Scientist: The target is an HTH hxlR-type domain-containing protein from unclassified Theionarchaea, and the starting design is an 83-residue minibinder.

Target: MEDKDIREFHKVLGLTATVDILKSIEQGKGQYKDFLQIAGVAIINRRIRQLIDIRIIEHHFEREHKRREWYTLTKKGKRVVKAINRLEEAFQKE

Starting binder: SEEILERFYDDLVEALEKREPGNPDGFITNEEAYEVFKKHTKDEAMERAFKRMLRESEEAGDDEVPINGAYYSFEAILEEASQ

A model of the two together, with the target as the first chain:
């Protein structure tokens, strides 16, 4: 893994909405409209592109189901979210 | 209105089907979205707002968005114009 890939991951992880979007997907709320609860359209579009580019999420589209666009975690994405949860637990522990 | 938004979405899907028949990946190019937008309004201020919502900062370099990214951008513009 190259240093620039890790730097991009750290950058994206620290940006607005990233962790909330990933947790939303983990919880089964992975449709595009679910992310509107988290951020505005411009931020969502950018985060989706960034997360796809670092292979943490996958994009799905089905034209027959009324604006059906959804995202799932890749294998890497599942590991990353699990690690994020552990990191947050470590921070929140009294 | 809901009817306008539904027609807008259908036009976006049609643009995807024309470019990639039978298996669209669900990303609309900014150019395709602009052409669909122009079918639904002639308002230059709304067009500028729509273009702004579809573009990230210049360093992003993106020229396509998820189809719902275009759809909800149009919805937001219509809602703001109704205020």
């Amino acid at each position: 893994m190259e240093d620039k890939d890790i730097r991009e991951f750290h950058k994206v992880l620290g940006l607005t909405a990233t962790v909330d979007i990933l947790k939303s997907i983990e919880q089964g709320k992975g449709q595009y409209k679910d992310f509107l609860q988290i951020a505005g359209v411009a931020i969502i579009n950018r985060r989706i592109r960034q997360l796809i580019d670092i292979r943490i999420i996958e994009h799905h589209f089905e034209r027959e189901h009324k604006r059906r666009e959804w995202y799932t975690l890749t294998k890497k994405g599942k590991r990353v979210v699990k690690a994020i949860n552990r990191l947050e637990e470590a921070f929140q522990k009294e | 209105s809901e009817e306008i938004l539904e027609r807008f979405y259908d036009d976006l899907v049609e643009a995807l089907e024309k470019r990639e028949p039978g298996n669209p990946d669900g990303f609309i190019t900014n150019e395709e979205a602009y052409e669909v937008f122009k079918k639904h309004t002639k308002d230059e201020a709304m067009e500028r707002a729509f273009k702004r919502m579809l573009r990230e900062s210049e360093e992003a370099g993106d020229d396509e968005v998820p189809i719902n990214g275009a759809y909800y951008s149009f919805e937001a513009i219509l809602e703001e114009a109704s205020q």

Where does the binder sit?

Colleague: Across target helices, strands and a loop, on a surface that mixes arginines with hydrophobic side chains. All structures and binding outcomes here are computed predictions, not laboratory measurements.

Scientist: Take binder Ser57 to Val, in helix 3, where the serine has no stable target contact.

Colleague: Predicted affinity decreases, so the start remains our working design, the basis for each comparison. Valine only grazes target Ala42 and Asn45, and its branching near the backbone may suit the helix poorly.

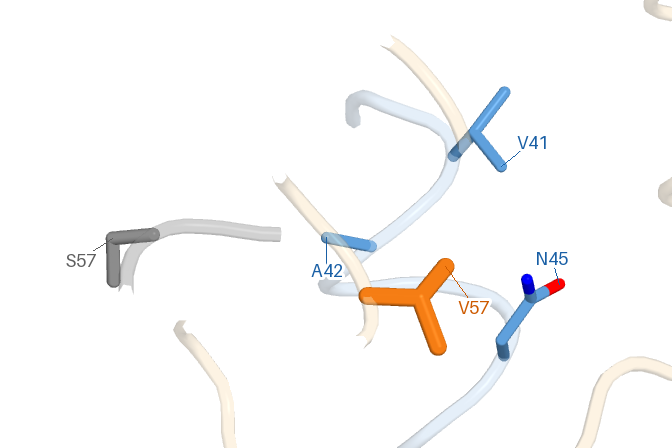
Ser57 to Val near target Val41, Ala42 and Asn45, with the old binder overlaid on the new pose, the old side chain gray, the new orange and target residues blue. Each close-up shows one of several predicted models, with close polar atoms joined by dashes; the discussion ignores those that don't recur across predictions.

Scientist: What about Ile67 to Met, in helix 4? Isoleucine touches target Phe61, and its backbone hydrogen-bonds to target Glu69.

Colleague: Predicted affinity is essentially unchanged, and isoleucine stays. Methionine makes both contacts too, suggesting either hydrophobic side chain serves.

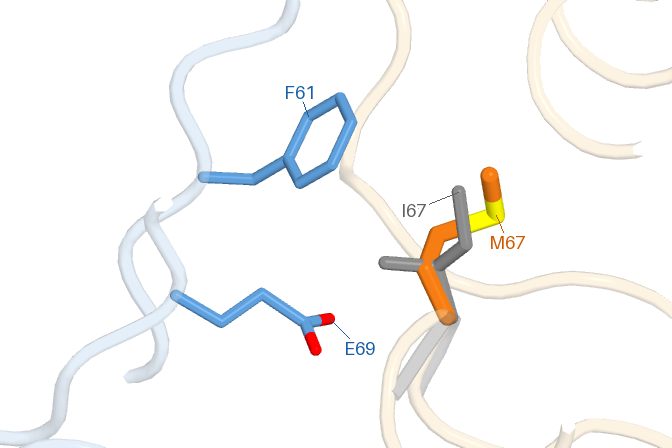
Ile67 to Met beside target Phe61 and Glu69.

Scientist: And Pro66 to Val? This strand 2 proline rests against target Tyr32 and Ile48.

Colleague: That is predicted to weaken binding greatly. Valine keeps Tyr32 but loses Ile48; proline's ring may help shape this stretch of backbone.

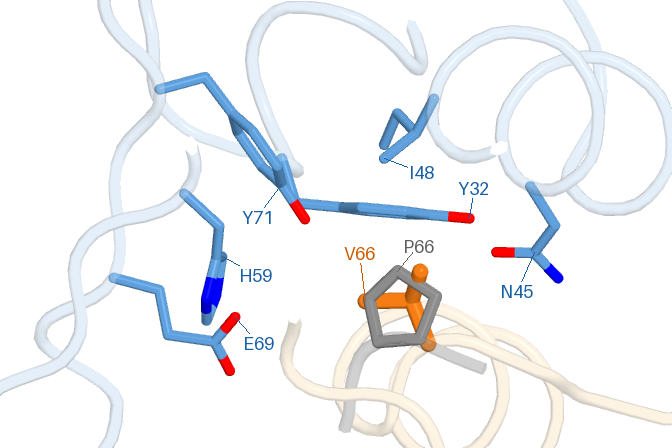
Pro66 to Val among target Tyr32, Asn45 and Ile48.

Scientist: Now combine Tyr9 to Asp, Phe27 to His, Asp62 to Glu and Ile67 to Arg. On the target, the tyrosine contacts Arg67, the phenylalanine Ile52 and His59, the aspartate Arg49, and the isoleucine Phe61 and Glu69.

Colleague: Predicted affinity decreases sharply, and the binder cannot be placed reliably. Making three packing residues more polar may be responsible, but none can be singled out.

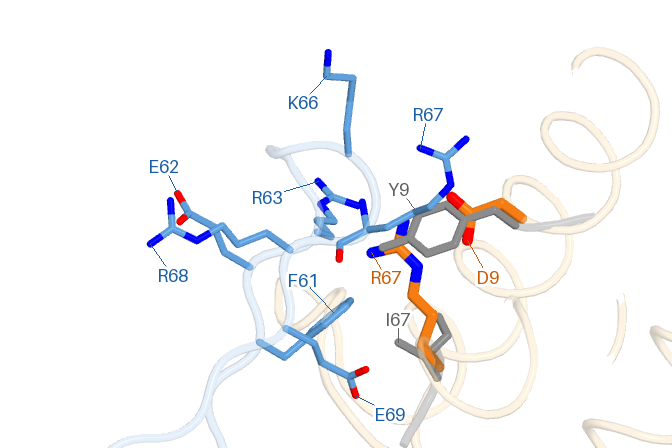
Tyr9 to Asp and Ile67 to Arg, overlaid on the earlier pose near target Phe61, Arg67 and Glu69.

Scientist: How about Leu16 to Glu, Ala60 to Leu, Asn68 to Gln and Glu75 to Lys? Leu16 touches target Phe61, Ala60 grazes target Arg46, Asn68 contacts target Tyr32 and Glu69, and Glu75 has no steady partner.

Colleague: Predicted affinity increases, and this becomes the working design. Leu60 lies against target Ala42, Ile43 and Arg46, with a backbone hydrogen bond to Arg46. Gln68 keeps both partners without the hydrogen bonds, while Glu16 and Lys75 make no lasting contact. The added leucine packing is a plausible cause, though it isn't isolated.

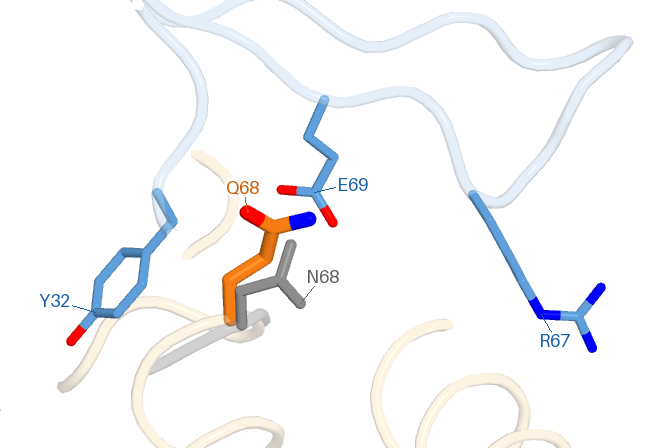
Asn68 to Gln beside target Tyr32, Arg67 and Glu69.

Scientist: What does Ser57 to Val do in this background, where serine brushes target Ala42 and Asn45?

Colleague: It is predicted to weaken binding greatly, although valine packs against Ala42. Poor fit within the helix could outweigh that contact.

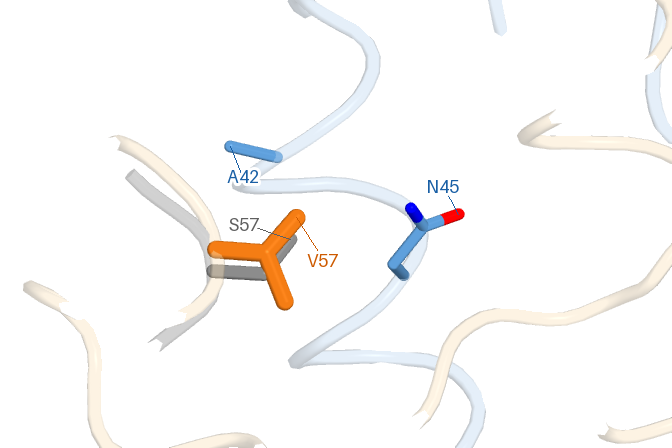
Ser57 to Val near target Ala42 and Asn45.

Scientist: In helix 1, Asp10 forms a salt bridge with target Arg67. What follows from Asp10 to Glu?

Colleague: A decrease in predicted affinity. Glutamate hardly touches Arg67, so the extra carbon probably misplaces the charge.

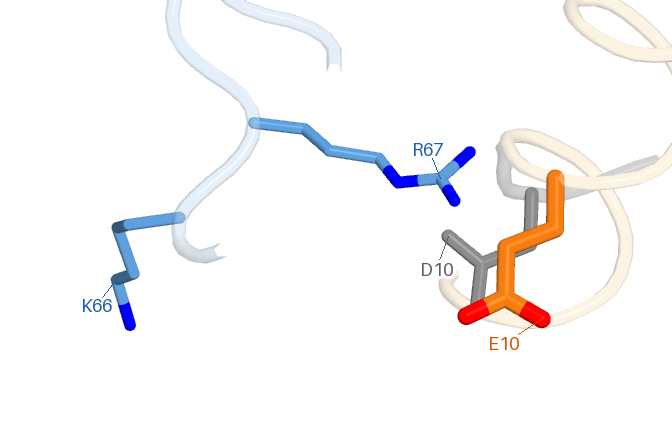
Asp10 to Glu near target Lys66 and Arg67.

Scientist: Suppose that replacement comes with Pro24 to Val, Phe27 to Trp and Tyr72 to Arg. Pro24 currently lacks a steady partner, Phe27 touches target Arg49 and Ile52, and Tyr72 covers target Tyr32, Lys33 and Leu36.

Colleague: Predicted affinity decreases steeply. Val24 reaches target Phe61 and Trp27 adds target Ile48 and His59, but Glu10 loses the salt bridge and Arg72 loses target Lys33. Those losses may dominate, or tryptophan may fit awkwardly.

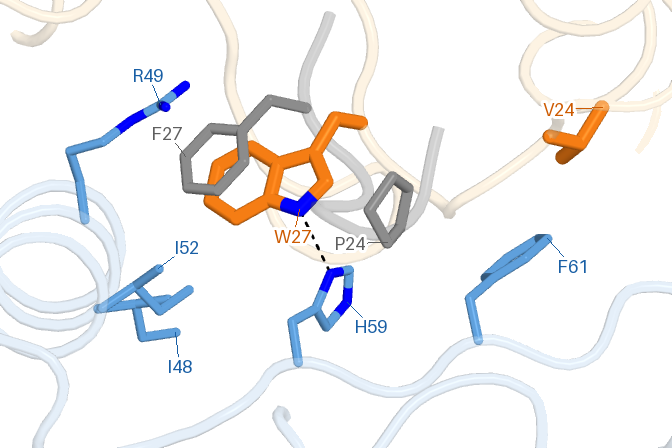
Phe27 to Trp and Pro24 to Val among target Ile48, Arg49, Ile52, His59 and Phe61.

Scientist: And Ser73 to Thr, in helix 4? Serine just brushes target Val41.

Colleague: This is predicted to strengthen binding and is carried forward. Threonine touches Val41 just as lightly, so the contacts don't explain the gain.

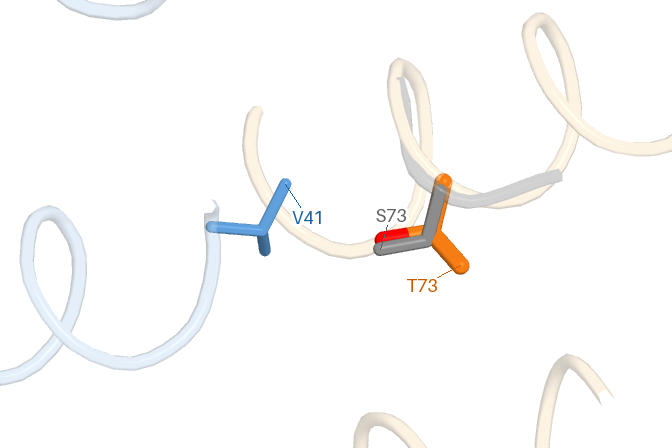
Ser73 to Thr beside target Val41.

Scientist: The binder's loop residue Pro24 now rests on target Phe61. What about Pro24 to Gly?

Colleague: Predicted affinity increases, and glycine joins the working design. Its backbone hydrogen-bonds to target Arg63, binder Asp25 bonds to target His59, and binder Val13 and Ile67 settle against Phe61. Removing proline's constraint may let the loop adjust.

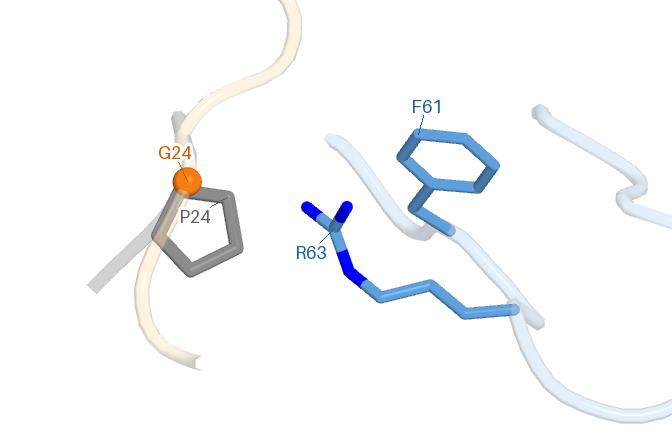
Pro24 to Gly near target Phe61 and Arg63.

Scientist: How does Phe27 to Tyr fare? That strand 1 ring lies against target Arg49 and Ile52.

Colleague: There is a large decrease in predicted affinity. Tyrosine only skims those residues and their neighbours, suggesting its hydroxyl is hard to accommodate.

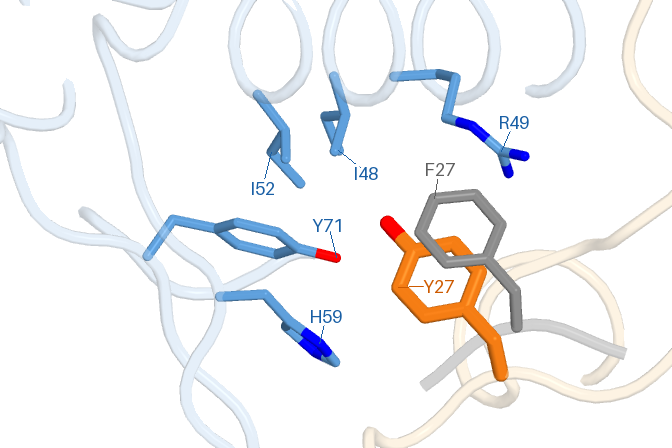
Phe27 to Tyr among target Ile48, Arg49, Ile52, His59 and Tyr71.

Scientist: Consider Glu16 to Met, Glu17 to Asp, Ser57 to Gln and Pro66 to Leu. Both glutamates now form salt bridges with target Arg63, the serine grazes target Ala42 and Asn45, and the proline touches Asn45.

Colleague: Together they are predicted to weaken binding. Met16 trades its bridge for target Phe61, Asp17 keeps its own, Gln57 hydrogen-bonds to target Asn45, and Leu66 adds target Tyr32 and Ile48. However, binder Phe27 loses target Ile52 and binder Leu60 loses target Ile43, so the gains may come at the expense of more useful packing.

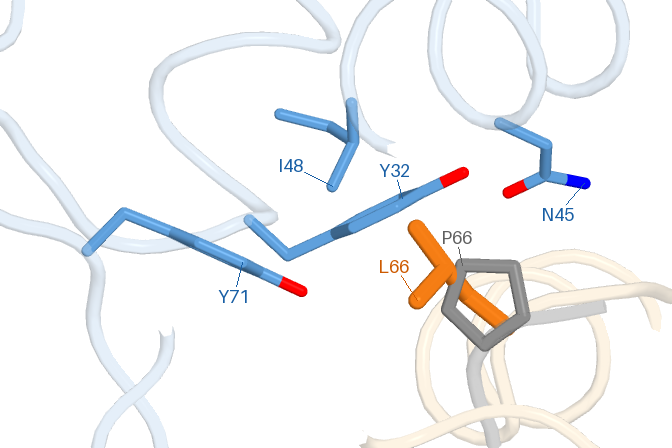
Pro66 to Leu among target Tyr32, Asn45, Ile48 and Tyr71.

Scientist: What of Leu60 to Phe, in helix 3, where leucine spans target Ala42, Ile43 and Arg46?

Colleague: Predicted affinity decreases greatly. Phenylalanine retains only the Arg46 packing, without the backbone hydrogen bond. A flat, rigid ring probably matches this patch less well.

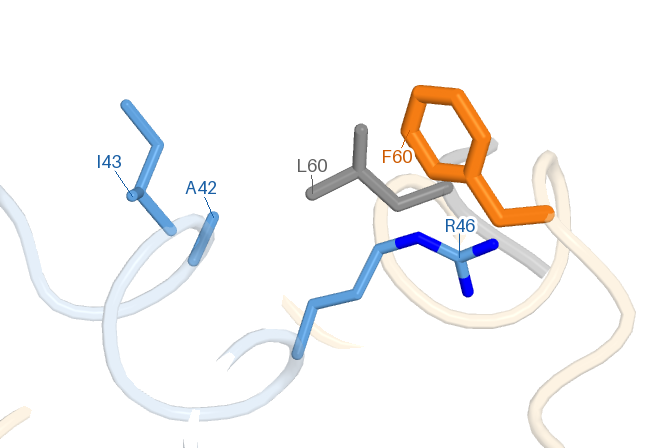
Leu60 to Phe beside target Ala42, Ile43 and Arg46.

Scientist: And Glu16 to Thr, at that helix 1 salt bridge with target Arg63?

Colleague: The variant is predicted to bind more weakly. Threonine has no stable target contact, likely because it is short and uncharged.

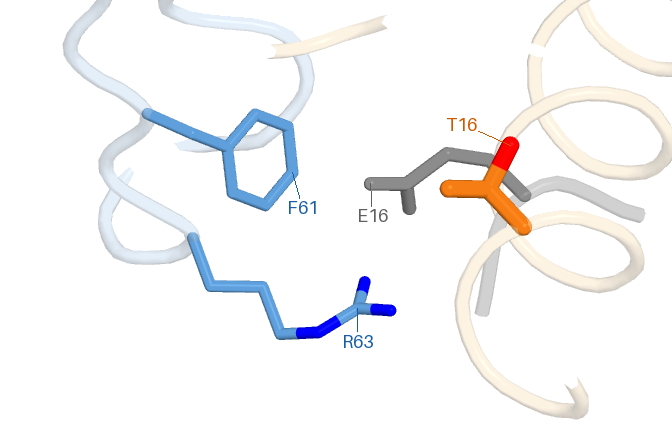
Glu16 to Thr near target Phe61 and Arg63.

Scientist: Take Tyr9 to Leu, Asp25 to Glu, Glu64 to Leu and Gln68 to Glu. On the target, the tyrosine contacts Arg67 and Glu69, the aspartate's backbone His59, the glutamate Arg49, and the glutamine Tyr32 and Glu69.

Colleague: Predicted affinity decreases sharply. Glu25 keeps the backbone bond, but Leu9 loses a hydrogen bond to target Glu69 and Leu64 loses a salt bridge. Glu68 gains a backbone bond to Glu69 while bringing like charges together. That repulsion and the lost bonds could all contribute.

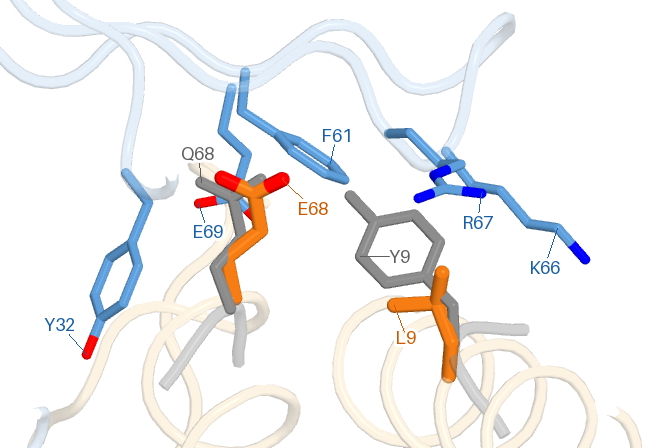
Gln68 to Glu and Tyr9 to Leu near target Tyr32, Arg67 and Glu69.

Scientist: What happens with Gly24 to Phe, given glycine's backbone bond to target Arg63?

Colleague: Predicted affinity holds about level, so glycine stays. The ring lies against target His59 and Phe61, while binder Asp10 and Glu16 lose their salt bridges. These changes may cancel, and glycine itself seems dispensable.

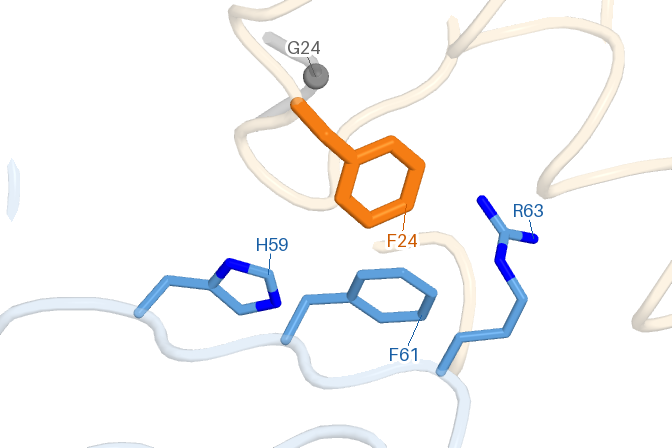
Gly24 to Phe near target His59, Phe61 and Arg63.

Scientist: And Phe27 to Val, where the ring meets target Arg49 and Ile52?

Colleague: That replacement is predicted to weaken binding greatly. Valine makes no lasting contact, and is presumably too short to reach.

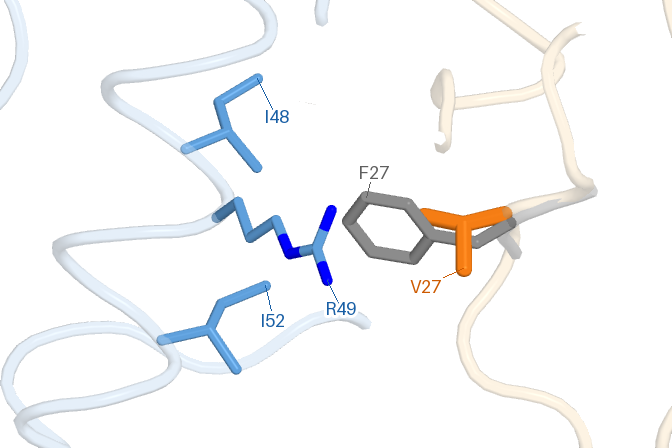
Phe27 to Val near target Ile48, Arg49 and Ile52.

Scientist: How about Tyr9 to Val? This helix 1 tyrosine lies along target Arg67 and hydrogen-bonds to target Glu69.

Colleague: Predicted affinity decreases by a wide margin. Valine still touches Arg67 but cannot make that bond, and binder Phe27 and Leu60 lose some packing. Tyrosine may help position the whole binder.

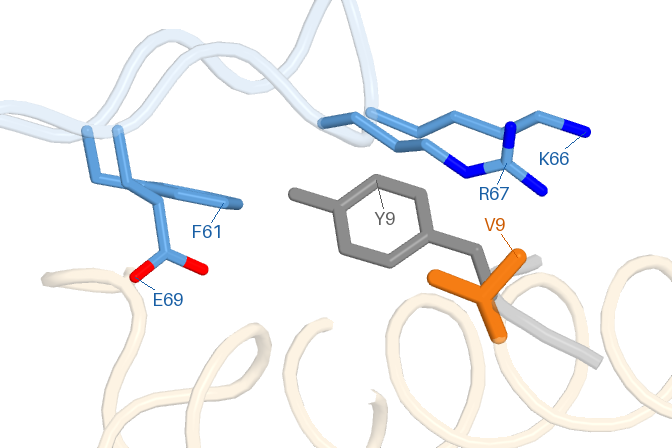
Tyr9 to Val near target Phe61, Lys66, Arg67 and Glu69.

Scientist: Which design comes out best overall?

Colleague: The one carrying Leu16 to Glu, Pro24 to Gly, Ala60 to Leu, Asn68 to Gln, Ser73 to Thr and Glu75 to Lys. Its predicted affinity is far above the start's, and its interface is modelled confidently.

Final binder: SEEILERFYDDLVEAEEKREPGNGDGFITNEEAYEVFKKHTKDEAMERAFKRMLRESEELGDDEVPIQGAYYTFKAILEEASQ

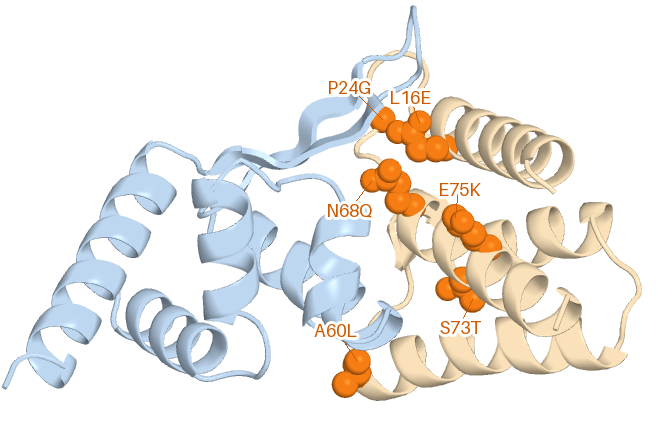
The final complex, with the target pale blue, the binder pale orange and side chains that differ from the start as orange spheres.

Scientist: So what does this target want from a binder?

Colleague: The predictions favor closely fitted packing: binder Phe27 against target Arg49 and Ile52, binder Leu60 across target Ala42, Ile43 and Arg46, and binder Tyr9 along target Arg67 with a hydrogen bond to Glu69. They also favor proline at binder position 66, and acids of suitable reach facing the target's arginines, especially Asp10 and Glu16. Binder Glu17, Glu64 and Tyr72 add contacts, though no variant tests them alone.

Binder position 67 accepts isoleucine or methionine, 24 accepts glycine or phenylalanine, and 73 prefers threonine to serine. The predictions argue against valine at 9, 27, 57 or 66, tyrosine at 27 and phenylalanine at 60. Shape and charge placement appear to matter more than added bulk.